Engineer: A lone phenylalanine sits amid the arginines of this site, on a MarR family DNA-binding transcriptional regulator from Microbacteriaceae.

The target sequence is: MESVDEGQVRLLTFVRLSPGVTVSKLARLVRATPAATRRQVEALEAQGLLERRNHPDHPNANELHVTAAGVDVLTSEA

The starting design, a minibinder of 81 residues, is: MSIIEALEKLMKVNRSFDKAVSEASDEESIKKAEKLSKLEKKLIKELKESDELSKIHKSMVDSIQEENKKLEKKLKKLKKQ

Predicted complex (target, then binder):
């Protein structure tokens, strides 16, 4: 928790439990604007806790996944 | 079924319900969405009855319940058209 706040842990947990979730769906789940959610996702990506996976056939498809480092953060919260 | 497995199933059903509402147009597609909503509500109830949910997991279930309410409102509008 000391390196990520409670809202970031919650967001990571959503992605952990629903791999491949999009930013727009995530925004609805956390009840925030798409812009605010995108900023949080970008912050977590910058920390190496989330990654986007692009499909070559779907360049606008931004599927979110938790990295190994992100999983480590979530297990230390247990 | 573990708490984590139940949460994973809830997330899958929520995604299916969301998609089903977005695709709902005729009576058959509306019934499909309603069936998914009932399943989602059952999973939410079962998770809320557990005293073993962490604070984070409780917050997630509450958020999904609110999303279910929003999607139900959309579905009710489609039935009234």
């Amino acid at each position: 928790m000391e390196s990520v706040d409670e809202g970031q842990v919650r967001l990571l947990t959503f992605v952990r439990l629903s791999p491949g979730v999009t930013v727009s769906k995530l925004a609805r789940l956390v009840r925030a604007t798409p812009a605010a959610t995108r900023r949080q996702v970008e912050a977590l990506e910058a920390q190496g806790l989330l990654e986007r996976r692009n499909h070559p056939d779907h360049p606008n498809a931004n599927e979110l996944h938790v990295t190994a480092a992100g999983v480590d953060v979530l297990t230390s919260e247990a | 079924m573990s708490i984590i497995e139940a949460l994973e199933k809830l997330m899958k059903v929520n995604r299916s319900f969301d998609k089903a509402v977005s695709e709902a147009s005729d009576e058959e597609s509306i019934k499909k969405a309603e069936k998914l909503s009932k399943l989602e509500k059952k999973l939410i109830k079962e998770l809320k009855e557990s005293d073993e949910l962490s604070k984070i997991h409780k917050s997630m279930v509450d958020s999904i319940q609110e999303e279910n309410k929003k999607l139900e409102k959309k579905l009710k509008k489609l039935k009234k058209q």

How do they meet?

Analyst: Every structure and binding effect here is computed, and none is measured. Binder helices 1 and 3 cover the target's Phe14 and nearby Thr13 and Leu17, using Leu7, Met11, Ile56, Met60 and Ile64. Around that patch, binder Asp18 and Glu67 pair with positive target side chains, while Arg15 reaches the target loop at Ser18 and Pro19.

Engineer: Taking that as the parent sequence, what do E8V, D18Q and E66Q do?

Analyst: The variant scores far below the parent, with no reliable placement on the target. Binder Glu8 originally rests against target Leu17, Glu66 grazes Arg31, and Asp18 forms salt bridges with Lys25 and Arg28. Removing negative charge opposite so positive a surface is a plausible cause.

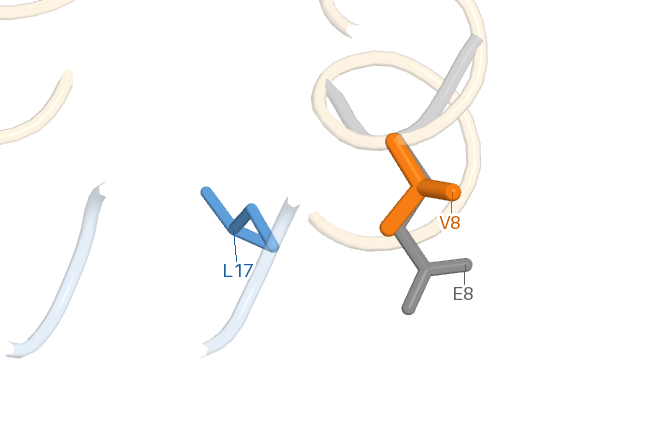
E8V is overlaid on the parent's pose near target Leu17, with the old side chain gray, the new one orange and the target blue. Only one of the repeated predictions is pictured each time, with dashes for its possible hydrogen bonds; some don't hold up in repeat predictions, and the text doesn't count them.

Engineer: What about M11L with I56E?

Analyst: Predicted binding is greatly reduced, and the arrangement becomes uncertain. In the parent, Met11 lies against target Phe14, Leu17 and Ser18, and Ile56 against Arg10 and Thr13. Glutamate may be too polar for that packing role, though this pair cannot separate the substitutions.

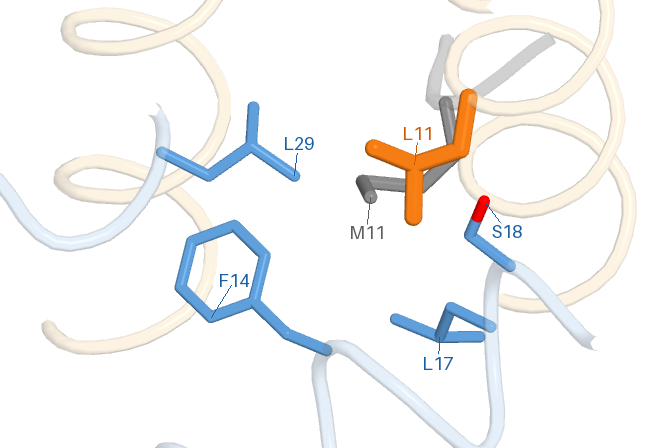
M11L is shown with target Phe14, Leu17, Ser18 and Leu29.

Engineer: And K55R, I56R and I64Y, all on helix 3?

Analyst: That variant is much less likely to bind, by the model, and has no dependable pose. The parent's Lys55 pairs with target Glu6, and its Ile64 meets Phe14. Arginine at 56 could repel target Arg10, and tyrosine could crowd Phe14.

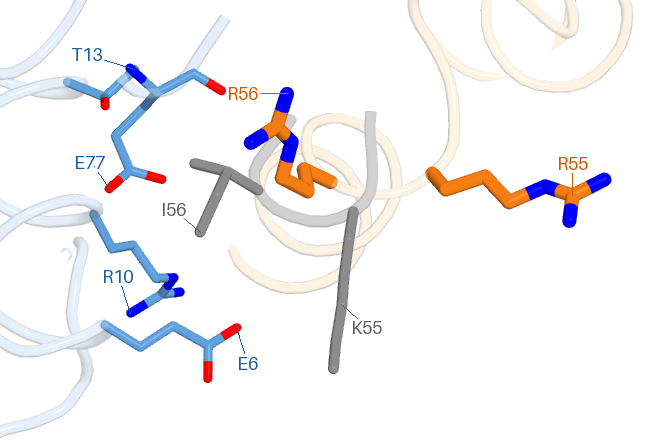
I56R and K55R are overlaid on the parent's pose beside target Glu6, Arg10 and Thr13.

Engineer: How do D18S and S59A fare?

Analyst: The modelled interface deteriorates sharply, leaving no trustworthy arrangement. Serine lacks the charge that Asp18 offers target Lys25 and Arg28, and alanine cannot keep Ser59's hydrogen bond to target Arg10. Either loss could matter.

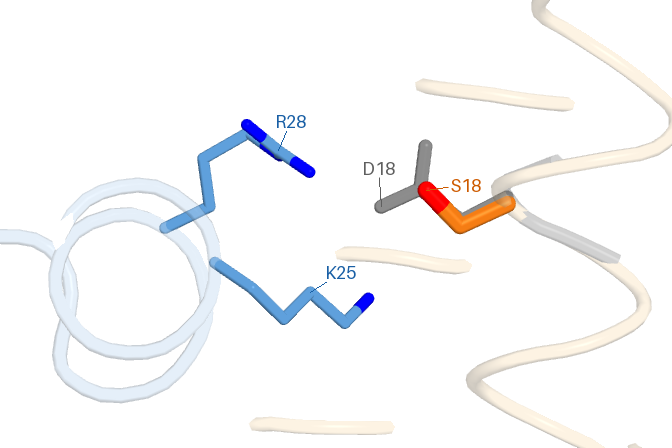
D18S is placed on the parent's pose opposite target Lys25 and Arg28.

Engineer: What happens with the aromatic substitutions D18W and I64F?

Analyst: They score far below the parent, and no clear complex emerges. Tryptophan gives up the salt bridges of binder position 18, while phenylalanine may be too bulky for isoleucine's place against target Phe14.

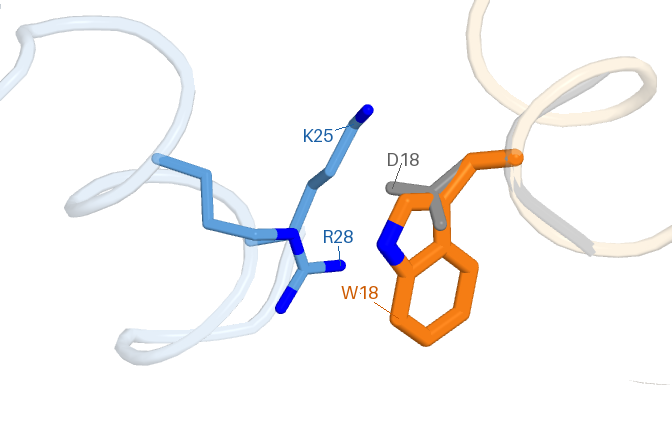
D18W is superimposed on the parent's pose by target Lys25 and Arg28.

Engineer: How about E8M and M60Q?

Analyst: Predicted binding falls steeply, without a settled pose. Binder Met60 spans target Thr13, Phe14 and Leu17, so a polar amide probably suits that largely greasy surface poorly. The change at Glu8, beside target Leu17, may contribute.

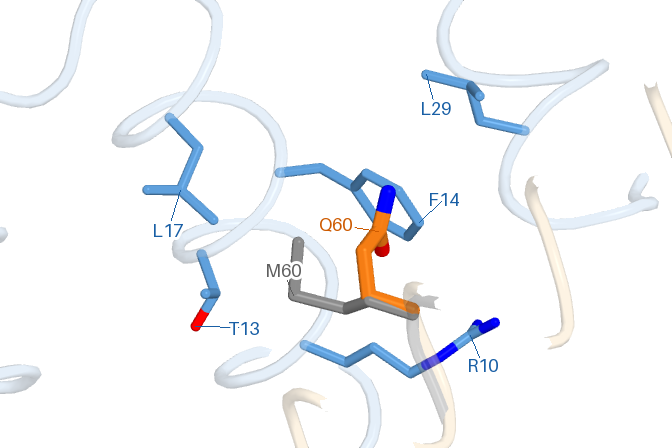
M60Q is laid onto the parent's pose among target Thr13, Phe14 and Leu17.

Engineer: What comes of R15Y with H57E?

Analyst: It scores below the parent. Binder Arg15 hydrogen-bonds to target Ser18 and the backbone of Pro19, whereas tyrosine leans on Lys25 instead. On helix 3, Glu57 loses histidine's faint contact with target Thr13. The missing loop bonds seem the likelier cost.

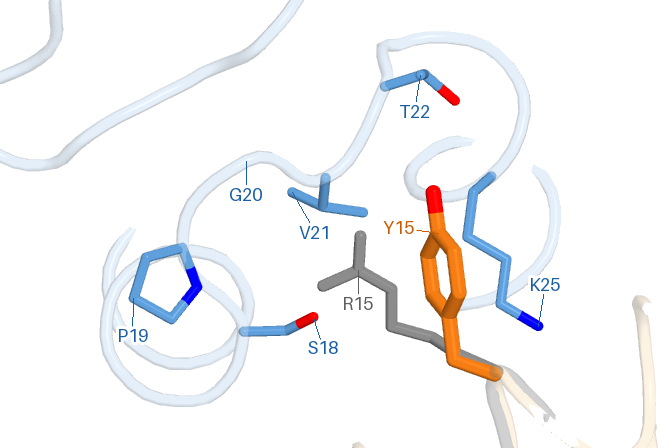
R15Y appears with target Ser18, Pro19, Gly20 and Lys25.

Engineer: And L7Q, N14L and H57Y?

Analyst: By the model, binding is far less likely, and the binder's position is unresolved. Glutamine puts a polar group where Leu7 covers target Leu17, and leucine removes Asn14's hydrogen bond to target Lys25. Both look like chemical mismatches, while Tyr57's part is unknown.

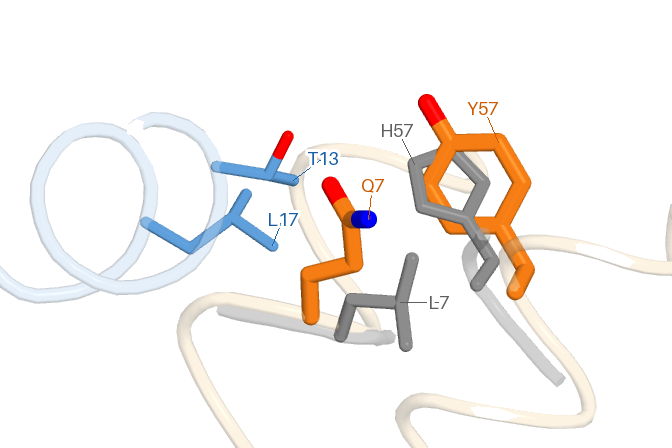
L7Q and H57Y are overlaid on the parent's pose near target Thr13 and Leu17.

Engineer: What do I56L and E67D give?

Analyst: Predicted binding is improved, and this becomes the parent sequence. Leu56 keeps isoleucine's contacts with target Arg10 and Thr13. Where Glu67 pairs only with target Arg28, Asp67 also pairs with Lys25 and rests against Leu29. Binder Arg15 gains a hydrogen bond to the target's Gly20 backbone. The shorter acid may position its charge better, but the credit belongs to the pair.

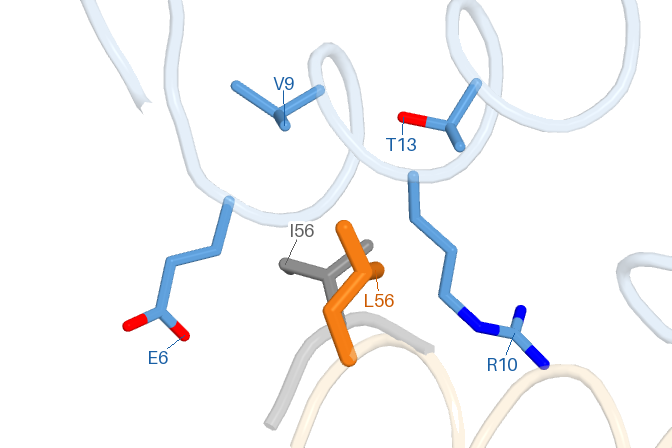
I56L is shown with target Glu6, Val9, Arg10 and Thr13.

Engineer: From that parent, what about E66N and L71F?

Analyst: The modelled interface deteriorates badly, with no credible placement. Binder Glu66 and Leu71, on helix 3, only brush target Arg31 and Arg28 respectively, so their contacts do not explain so large a drop.

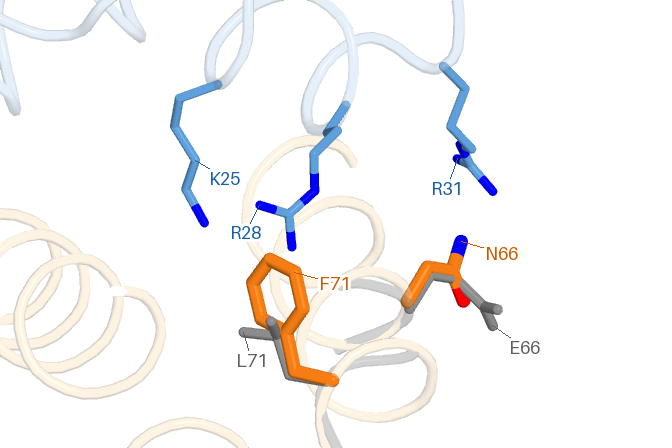
E66N and L71F are set on the parent's pose beside target Lys25, Arg28 and Arg31.

Engineer: How does R15Q with M60L compare?

Analyst: Predicted binding is reduced. Gln15 loses arginine's hydrogen bonds to target Ser18, Pro19 and Gly20, and merely skims Lys25. Leu60 retains target Thr13 and Phe14 but lets go of Leu17. Both replacements are shorter, so lost reach may be responsible.

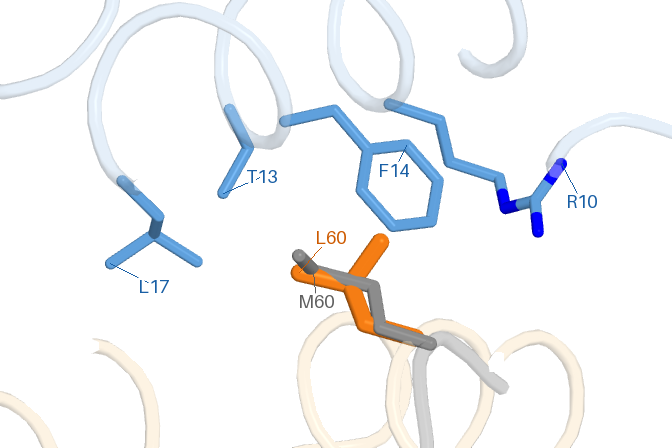
M60L appears among target Arg10, Thr13, Phe14 and Leu17.

Engineer: What about I4E, D62E and S63G?

Analyst: This variant scores above the parent, and all three substitutions carry forward. Glu4 on helix 1 grazes target Leu17 as isoleucine does, and position 62 still has no steady partner. Gly63 gives up serine's hydrogen bonds to target Arg10, Arg31 and the Leu29 backbone, only brushing Arg28 and Leu29.

Elsewhere, binder Glu66 settles against target Arg31, Arg15 trades the Gly20 backbone for that of Ser18, and Glu8 and Met11 loosen from Leu17. Glycine may let helix 3 sit differently, but these mixed changes offer no clear explanation.

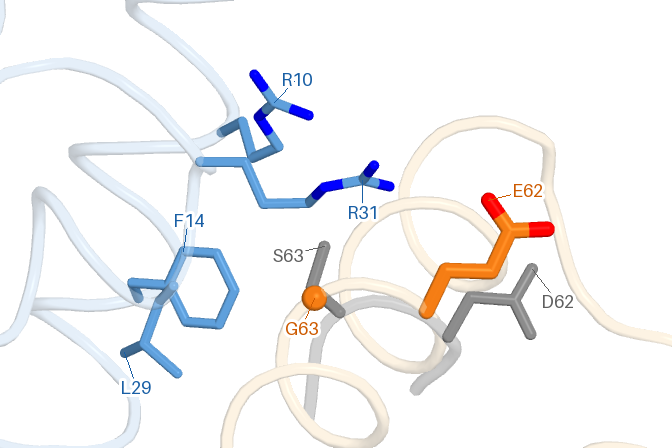
S63G and D62E are shown with target Arg10, Phe14, Leu29 and Arg31.

Engineer: And E8D together with L71F?

Analyst: Binding becomes much less likely, by the model, and the pose is indeterminate. Binder Glu8 and Leu71 have only glancing contact with target Leu17 and Arg28. Both variants containing L71F fare poorly, which casts suspicion on the ring without isolating it.

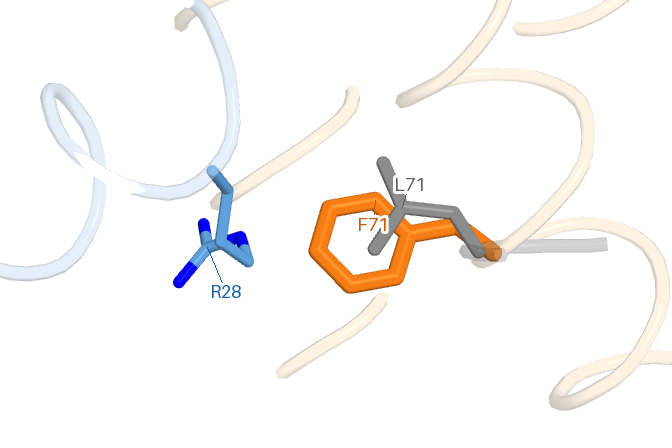
L71F is shown beside target Arg28.

Engineer: What is the result of M11I and L56F?

Analyst: They score below the parent. Yet Ile11 adds target Leu17 to methionine's Phe14 and Ser18, and Phe56 extends from Arg10 to Val9 and Thr13. The backbone of binder Ser59 gains a hydrogen bond to target Arg31, while Arg15 loses its bond to the Ser18 backbone. The altered shapes may shift the binder at the loop, so wider contact need not mean a better fit.

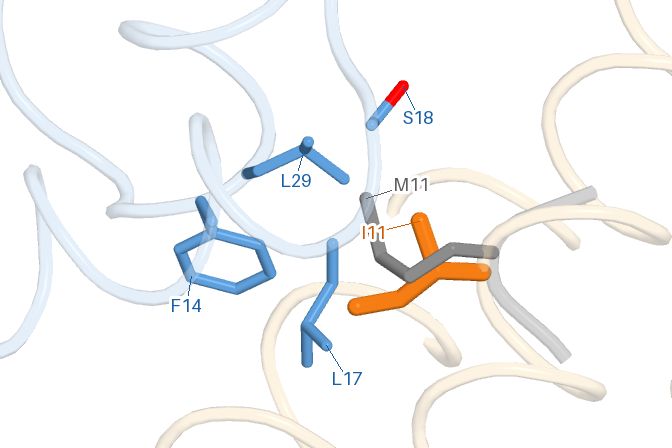
M11I appears with target Phe14, Leu17, Ser18 and Leu29.

Engineer: What if L56I and D67E restore the starting residues there?

Analyst: Predicted binding is greatly reduced. Ile56 touches target Glu6 and Val9 as well as Arg10. Glu67 keeps the salt bridges to target Lys25 and Arg28 but lies against Arg28 in place of Leu29, and binder Arg15 loses the Ser18 backbone. Since the charges are unchanged, the preference for Leu56 with Asp67 probably reflects geometry.

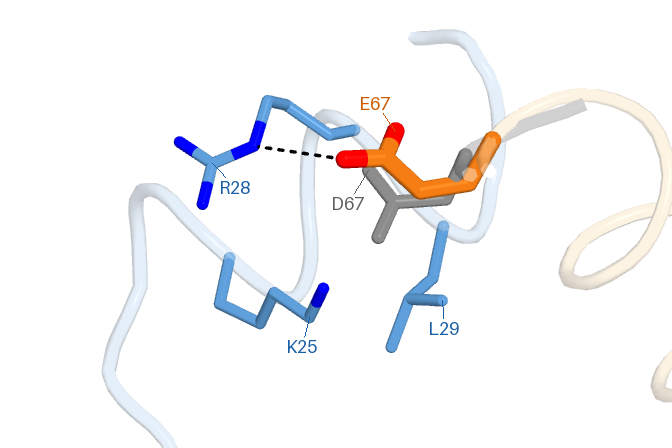
D67E is shown with target Lys25, Arg28 and Leu29.

Engineer: How do R15N and I64Q turn out?

Analyst: The modelled interface deteriorates severely. Asn15 loses the loop hydrogen bonds and hardly reaches target Ser18 or Lys25. Gln64 only skims target Phe14 and Leu29, where isoleucine sits against the Phe14 ring. Binder Met11 regains Leu17, apparently too little to offset losses on both helices.

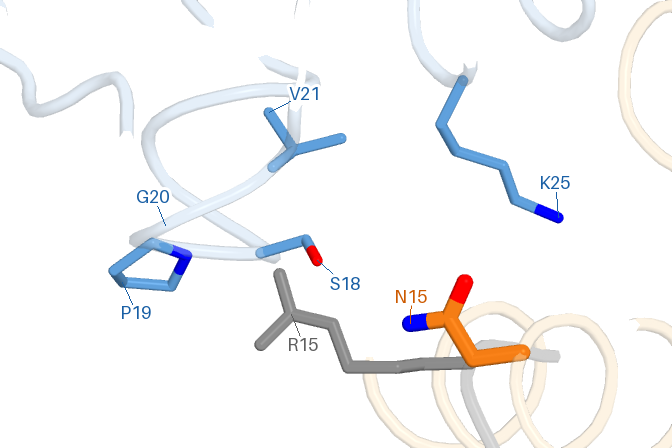
R15N appears beside target Ser18, Pro19, Gly20 and Lys25.

Engineer: And L7A, E8L and E66T?

Analyst: That variant scores far below the parent and cannot be placed reliably. Alanine shortens Leu7's reach toward target Leu17, leucine removes an acid at the same edge, and branched threonine replaces Glu66 against target Arg31. Lost cover over Leu17 is one possible cause.

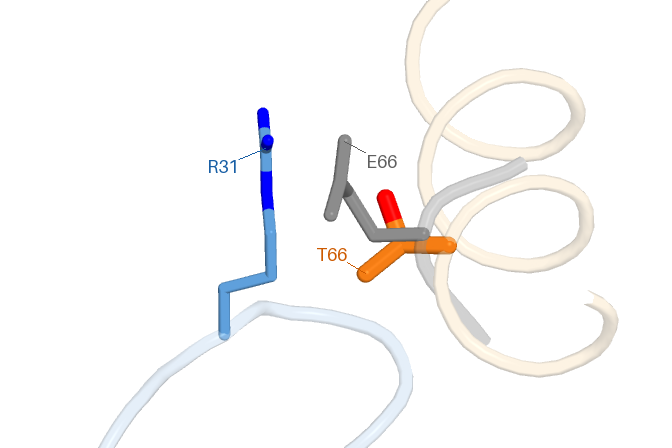
E66T is shown next to target Arg31.

Engineer: What does M11L do when paired with E66A?

Analyst: The modelled interface improves, making this the parent sequence. Leu11 holds target Phe14 and Ser18 and adds Leu17, while Ala66 stays against Arg31 despite losing its charge. Binder Asp67 slips off target Leu29. Isoleucine at 11 reaches the same residues in a poorer variant, so leucine's shape or the accompanying substitutions may make the difference. This also points toward I56E as the trouble in the earlier M11L variant, though the parent differs.

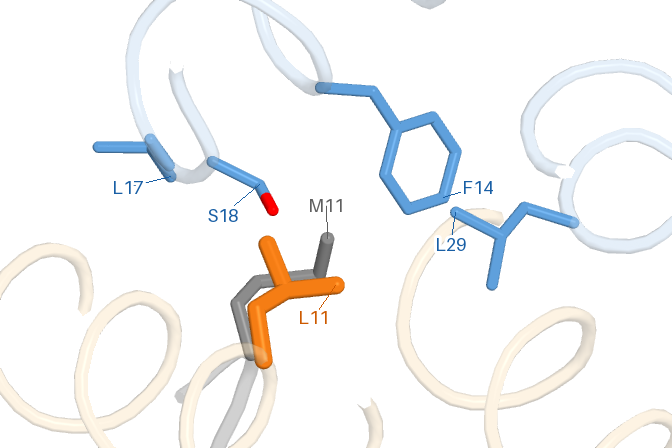
M11L is drawn among target Phe14, Leu17, Ser18 and Leu29.

Engineer: What about M60W and E62W?

Analyst: Predicted binding is sharply reduced, and no convincing pose remains. In this parent, Met60 fits against target Thr13 and Phe14, and Glu62 now forms a salt bridge with Arg31. Tryptophan probably overfills the first position and cannot supply the charge at the second.

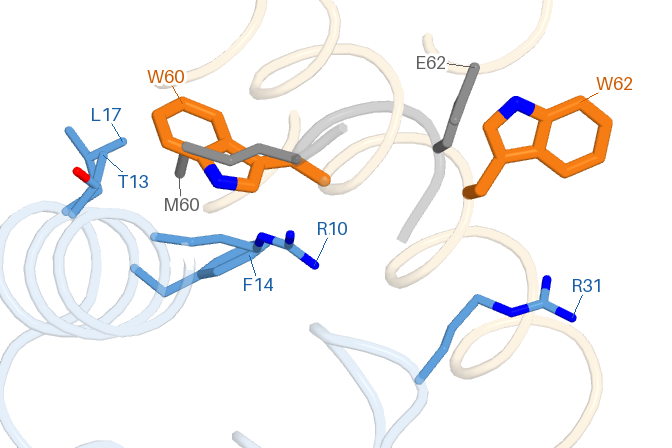
M60W and E62W are shown with target Arg10, Thr13, Phe14 and Arg31.

Engineer: Which design comes out best overall?

Analyst: The one carrying I4E, M11L, I56L, D62E, S63G, E66A and E67D. It scores far above the start and has a confidently predicted interface.

Its sequence is: MSIEEALEKLLKVNRSFDKAVSEASDEESIKKAEKLSKLEKKLIKELKESDELSKLHKSMVEGIQADNKKLEKKLKKLKKQ

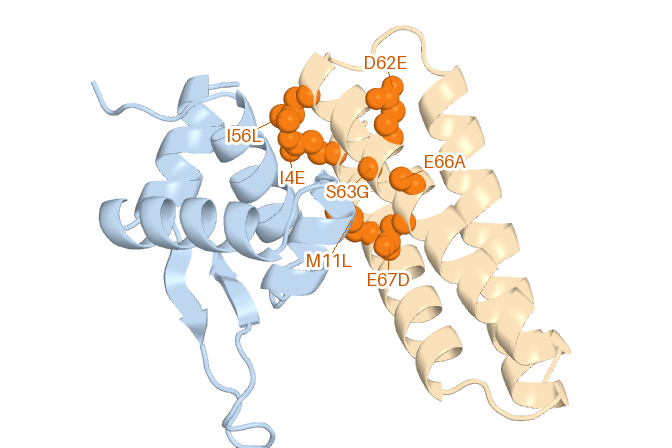
The whole final complex shows the target in pale blue and the binder in pale orange, with side chains that differ from the start as orange spheres.

Engineer: So what does this target want from a binder?

Analyst: The predictions favor medium-sized hydrophobic side chains at the centre. Binder Leu7, Leu11, Met60 and Ile64 cover the target's Thr13, Phe14 and Leu17 patch, with Leu56 against Arg10 and Thr13.

Around it, they favor Asp18 and Asp67 facing target Lys25 and Arg28, and the long hydrogen-bond donor Arg15 reaching the target's Ser18 and Pro19. Binder Asn14 and Ser59 bond to target Lys25 and Arg10, while Glu4, Lys55 and Glu62 pair with target Arg16, Glu6 and Arg31 respectively. Small residues are accommodated at binder positions 63 and 66.

The predictions disfavor polar or aromatic replacements in the binder's hydrophobic centre, loss of Asp18 or Arg15, and possibly phenylalanine at 71. Every variant combines substitutions, so each preference at a single position remains an inference.